Side-chain changes in a nanobody against a thermonuclease family protein

The target was a thermonuclease family protein from Georhizobium profundi: MITMLMTLPDCTGPNRAERGLTCLVDGDTGWESGRNWRYEGIDAPEISRPECEREKVLGHMATDRLRELMAGGYEIEWLDRSGRYGRELATIRLADGRDAGEVLIADGLAQRWPNEGNIWCGR

The starting nanobody, numbered sequentially along its chain, was: QVQLVESGGGLVQAGGSLRLACIASGRSISTDVMAWFRQAPGKEREFVAAISRIGSVTYYGESVKGRFTISRDNAKNTVYLQMNRLKPEDTAVYFCAAFYLYRSVSSGPSYLEFWGQGTQVTVSS

The two are predicted to dock like this:
Amino acid sequence: MITMLMTLPDCTGPNRAERGLTCLVDGDTGWESGRNWRYEGIDAPEISRPECEREKVLGHMATDRLRELMAGGYEIEWLDRSGRYGRELATIRLADGRDAGEVLIADGLAQRWPNEGNIWCGR
Amino acid sequence: QVQLVESGGGLVQAGGSLRLACIASGRSISTDVMAWFRQAPGKEREFVAAISRIGSVTYYGESVKGRFTISRDNAKNTVYLQMNRLKPEDTAVYFCAAFYLYRSVSSGPSYLEFWGQGTQVTVSS
């Protein structure tokens, strides 16, 4: 049996549910087999519309870290609830048993949610 | 008092290499995301490279990918930028930065930012 470490690509293009995509949007949002997940209880810095350069840098680092963690094996734990904008709430369990969101927080690449303001930019 | 002091800048011919160092004092950088930025005369500050707390993640500006390498040595409280295949367009003052996010059960998150004074890099053709 060939075992490959697969890294998730960045999400591109429309119709992701219909296309059945598995990809990352940023450090707290992605798609799994056409299902749009939002990580429960954490907030990662924004990469598509960052409010400052620090948020942009940290957002890309958070996404890359999550990609690396998930490449080692993962399972999406669906909470069977939708958050704002209709995304499905989920957490990600890593093959070694860690919660990926807790790893991002410990690395300084995400914060607990709910929170106030944009701490990535000092507001 | 936290200080970041850059060194290793200078004049180099195109195609050459330089290694910048940023030595921190007053606190350990082991809890910080470390970064390099640069600013050329008349231009806005540009992101160059960043490295996570323990070095597990690096991120590079598009103009330097494949040529520059960021690394850190937490035991020496130092971050490095290896710059290879330098171009005249790399001419700038290079700044080291530390981004600190502290989280506490009792006080919540806090985020601090520290900058060095910069070191000049000049690449001649």

All structures and outcomes described here were computed, and none was checked by experiment.

The first mutant combined P to S at position 109 with S to R at position 110, in CDR3. The proline had rested on target I119, while the serine had no regular partner. Predicted affinity was higher, and this became the incumbent. Both new residues only grazed the target, but binder Y111 gained a main-chain hydrogen bond to the backbone of target I119. Removing proline may have let the loop settle, although the changes were not tried separately.

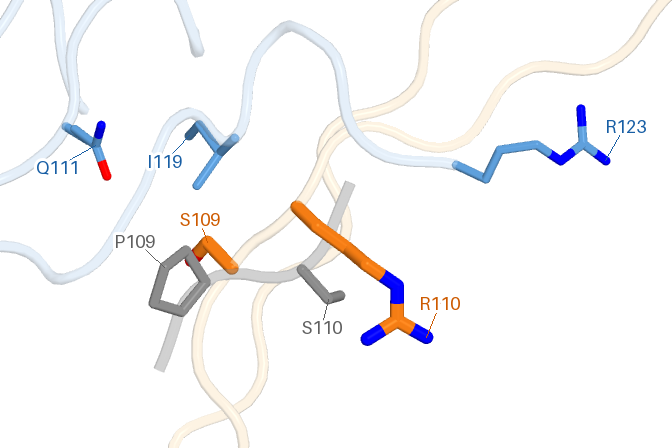
P to S at position 109 and S to R at position 110 near target I119 and R123, with old side chains gray, new ones orange and target residues blue. Here and below, any dashes link polar atoms that lie close in one sampled model; only those that persist from model to model count as bonds in the text.

Next came S to N at position 109, where the serine lightly touched target I119. Predicted binding was weaker. The asparagine hydrogen-bonded to target Q111, but binder Y111 lost its bonds to the backbone of target G108 and I119, probably a poor exchange. Serine stayed.

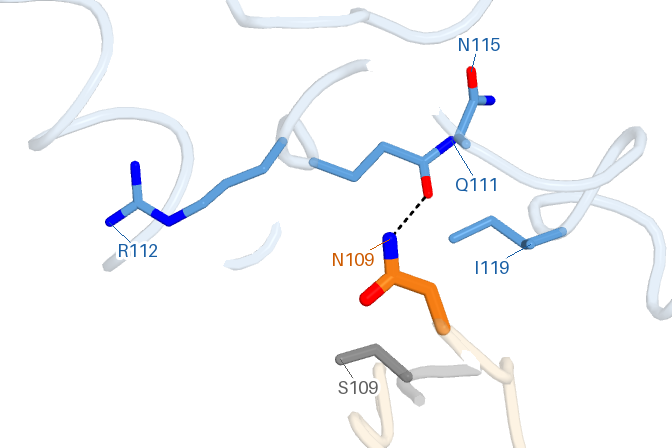
S to N at position 109, with target Q111, R112, N115 and I119.

In CDR1, V to I at position 33 altered a residue lying against target L58 and M61. This was predicted to improve binding and was kept. Isoleucine had the same partners, so its extra carbon presumably filled this hydrophobic patch of helix more snugly.

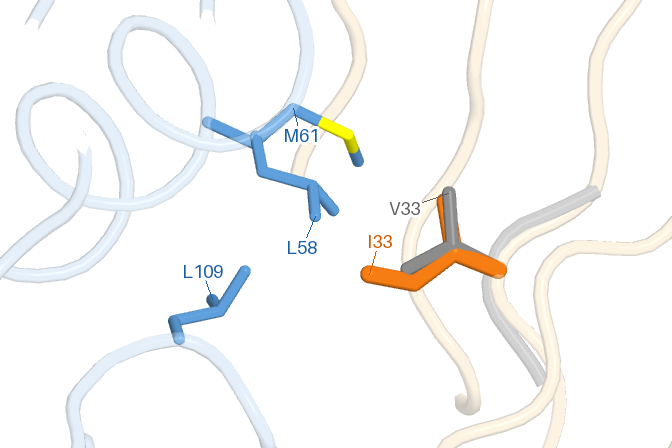
V to I at position 33, beside target L58 and M61.

The change of L to Y at position 101 replaced a CDR3 leucine that skimmed target G108 and I119. Predicted affinity was much lower, and leucine was retained. The tyrosine lay against target G108. Its rigid ring may have been awkward so near the backbone, but the contacts did not explain so large a penalty.

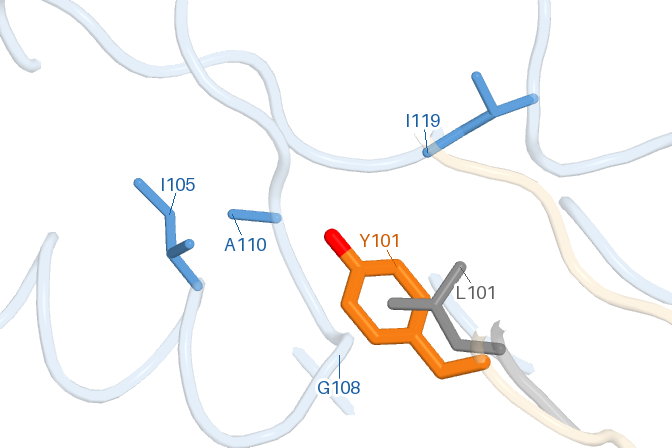
L to Y at position 101, with target I105, G108, A110 and I119.

Another mutant paired R to E at position 53 with L to M at position 101. The CDR2 arginine had leaned on target D107 and hydrogen-bonded to the backbone of A106 and D107, while the leucine made only its glancing contacts. This was expected to be a far weaker binder and was dropped. The nanobody shifted, bringing the methionine against target R54 and G122 and parting binder I33 from target M61. Glutamate cannot donate hydrogen bonds to carbonyls and could be repelled by target D107, though the methionine may share the blame.

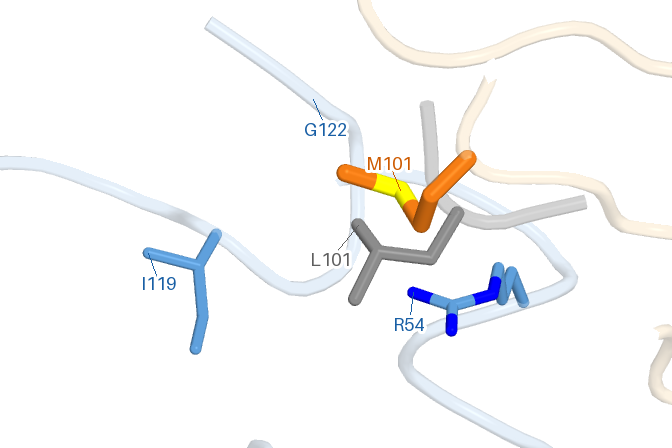
L to M at position 101 near target R54, I119 and G122, with the old binder overlaid on the new pose.

The changes I to E at position 51 and S to Y at position 52 involved CDR2 residues that just reached target M61. Together they were predicted to impair binding severely, so the incumbent stood. The tyrosine hydrogen-bonded to target D107 and lay against it and L109, while binder R53 stopped packing there. The ring may have displaced the arginine, or glutamate may have been costly at a position that usually faces the nanobody core.

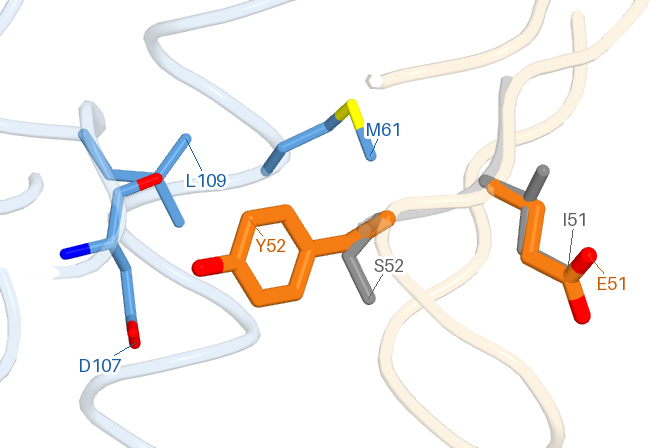
I to E at position 51 and S to Y at position 52, with target M61, D107 and L109.

The next change was Y to K at position 111. The tyrosine had nestled against target R54, L58 and W120 and hydrogen-bonded to the backbone of G108 and I119. Predicted binding was far weaker, and tyrosine stayed. Lysine found no lasting contact, and binder R103 lost its bond to the backbone of target I105. A flexible, positive chain seemed a poor substitute for a ring in a largely hydrophobic site edged by arginine.

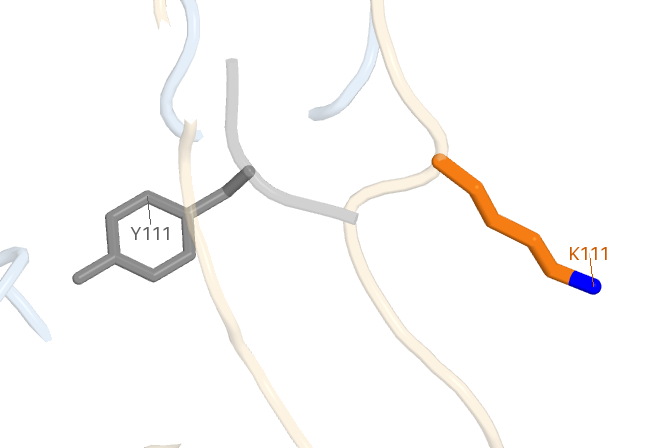
Y to K at position 111, with the old binder overlaid on the new pose and no target residue close enough to draw.

Elsewhere in CDR3, F to W at position 99 enlarged a ring that sat against target R54. The mutant was superior by the score and became the incumbent. Tryptophan kept that contact and extended to target V57 and L58, while framework F47 of the binder reached target E53. The broader ring probably covered more of the helix face.

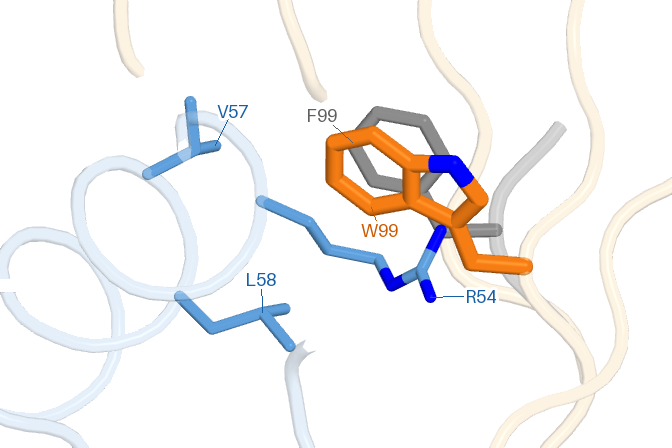
F to W at position 99, beside target R54, V57 and L58.

Then Y to L at position 59 was combined with Y to A at position 111. The former tyrosine had touched target V57 and H60, and the latter target L58, W120 and the G108 backbone. Predicted affinity was far lower, and neither change was kept. Leucine held the old contacts and added target M61, whereas alanine merely brushed target R54 and I119. Losing the ring at 111 was the likelier cause, but a cost from leucine could not be excluded.

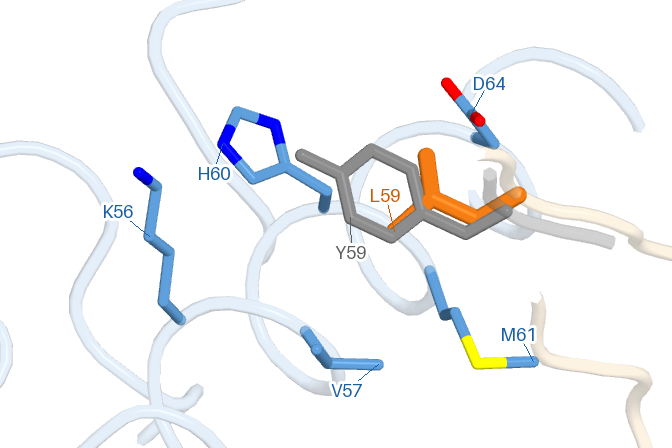
Y to L at position 59, with target V57, H60 and M61.

A further mutant carried I to F at position 51 and S to N at position 56. The isoleucine had been in marginal contact with target M61, and the serine with target R65 and E68. Predicted binding was about the same, so the incumbent remained. Phenylalanine still only grazed target M61, and asparagine had no consistent partner, suggesting that neither position contributed much directly.

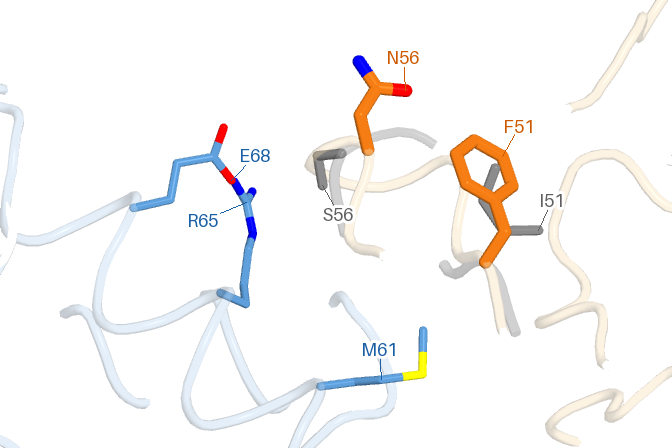
I to F at position 51 and S to N at position 56, with target M61, R65 and E68.

I to S at position 33 came together with S to T at position 107. The isoleucine had covered target L58 and M61, while the serine had no stable contact. The pair was predicted to impair binding and was discarded. The new serine scarcely reached target L58, and threonine stayed unengaged. Lost hydrophobic packing at 33 probably outweighed new CDR2 contacts with target R65 and D107, consistent with isoleucine's earlier advantage over valine.

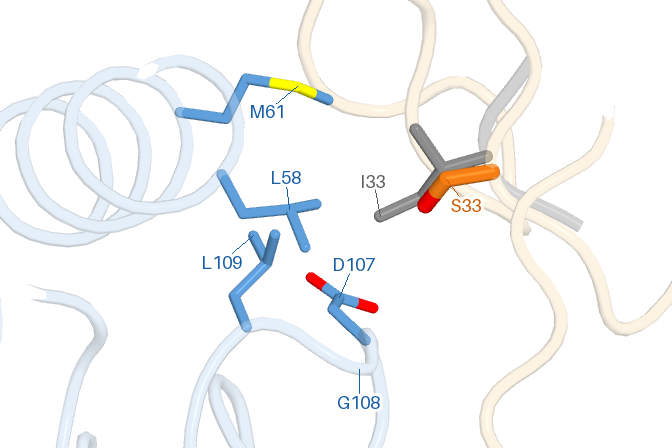
I to S at position 33, with target L58, M61 and D107.

With Y to N at position 111, the residue replaced was again the tyrosine that lay on target L58 and W120 and bonded to the G108 backbone. This mutant was inferior by the score and was set aside. Asparagine hydrogen-bonded to target R54 and the I119 backbone and touched G122, but binder R103 again lost its bond to target I105. The polar contacts apparently could not make up for the aromatic ring.

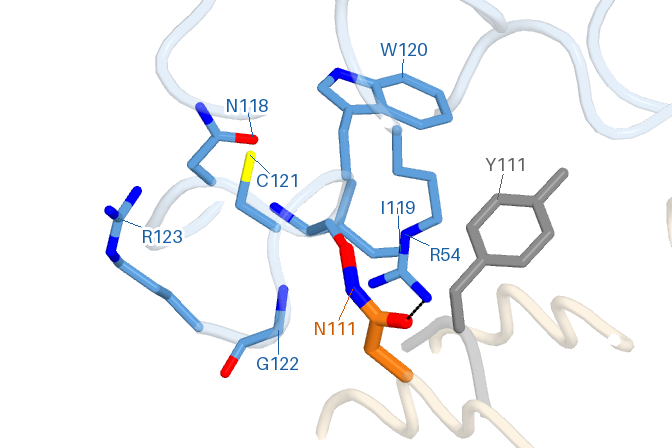
Y to N at position 111, with target R54, I119, W120 and G122.

The next pair was S to R at position 107 and R to M at position 110. The serine had no regular partner, and the arginine only skirted target I119 and R123. Predicted affinity was essentially unchanged, and the incumbent was kept. The new arginine engaged nothing steadily and methionine grazed target I119, so both positions appeared peripheral.

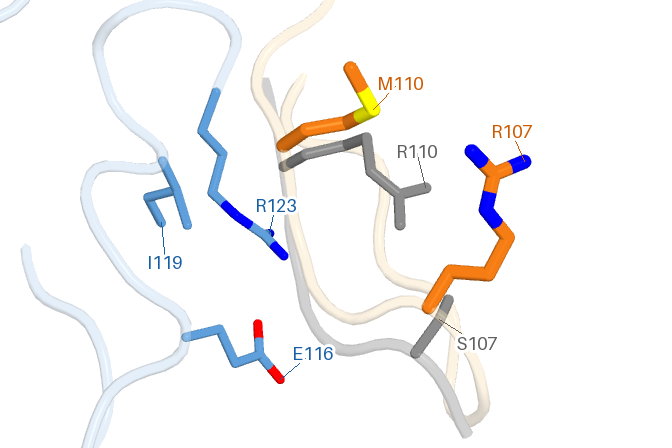
S to R at position 107 and R to M at position 110, with target E116, I119 and R123.

I to D at position 54 and V to S at position 105 replaced hydrophobic residues that had no persistent contact with the target. The mutant was expected to be a stronger binder and took over as incumbent. Neither new residue engaged the target, but the backbone of binder S109 gained a hydrogen bond to target E116. An indirect effect on loop shape was plausible, though the contacts did not show which change mattered.

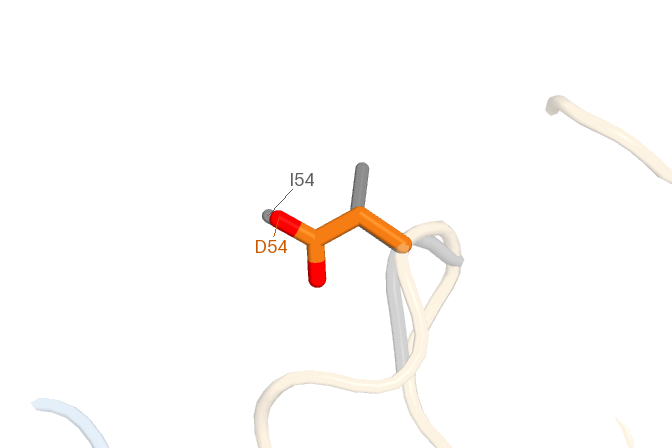
I to D at position 54, with no target residue near enough to draw.

In CDR2, S to H at position 56 was joined by V to Y at position 57. The serine had lightly touched target R65 and E68, and the valine had rested on target M61 and R65. Predicted binding was weaker, and both changes were dropped. Histidine found no firm partner, while tyrosine lay along target D64, R65 and E68 and hydrogen-bonded to E68. However, target M61 lost its packing against binder positions 50 and 57, and binder W99 came off target L58. The mutant may have traded central hydrophobic contacts for polar ones at the rim.

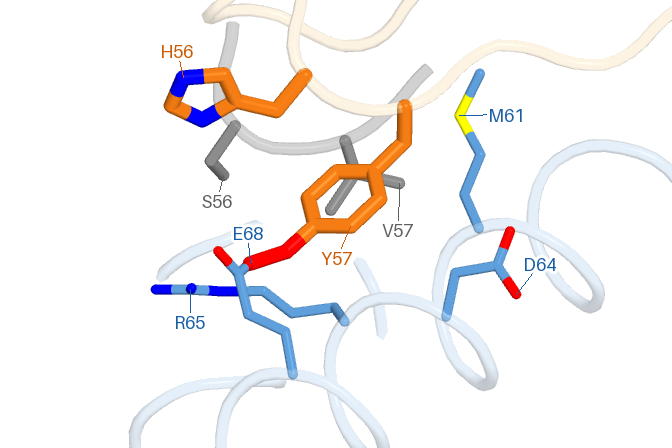
S to H at position 56 and V to Y at position 57, with target M61, D64, R65 and E68.

The best design carried V to I at position 33, I to D at 54, F to W at 99, V to S at 105, P to S at 109 and S to R at 110. Its predicted affinity was much higher than that of the starting nanobody, and its interface was modelled with confidence.

Its sequence was: QVQLVESGGGLVQAGGSLRLACIASGRSISTDIMAWFRQAPGKEREFVAAISRDGSVTYYGESVKGRFTISRDNAKNTVYLQMNRLKPEDTAVYFCAAWYLYRSSSSGSRYLEFWGQGTQVTVSS

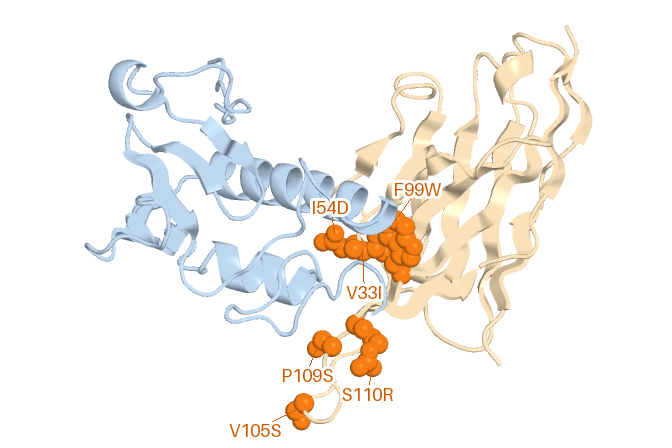
The final complex, with the target pale blue, the binder pale orange and side chains that differ from the start as orange spheres.

Overall, the predictions favored hydrophobic cover for the target helix bearing R54, V57, L58 and M61. On the binder, that meant isoleucine at 33, tryptophan at 99 and tyrosine at 111, which also reached target W120 and nearby loop backbone. Binder F47, A50, V57 and Y59 completed the surface. Around it, binder R53 and R103 hydrogen-bonded to the backbone of target A106 and I105, respectively, and binder E113 formed a salt bridge with target R54. Serine was preferred at binder position 109, as was a polar pair at 54 and 105.

The predictions argued against removing the binder's ring at 111 or placing tyrosine at 101. Less certainly, because these came in pairs, they disfavored serine at 33, glutamate at 51 or 53, and tyrosine at 52 or 57. New hydrogen bonds were generally not worth the loss of established packing or backbone bonds.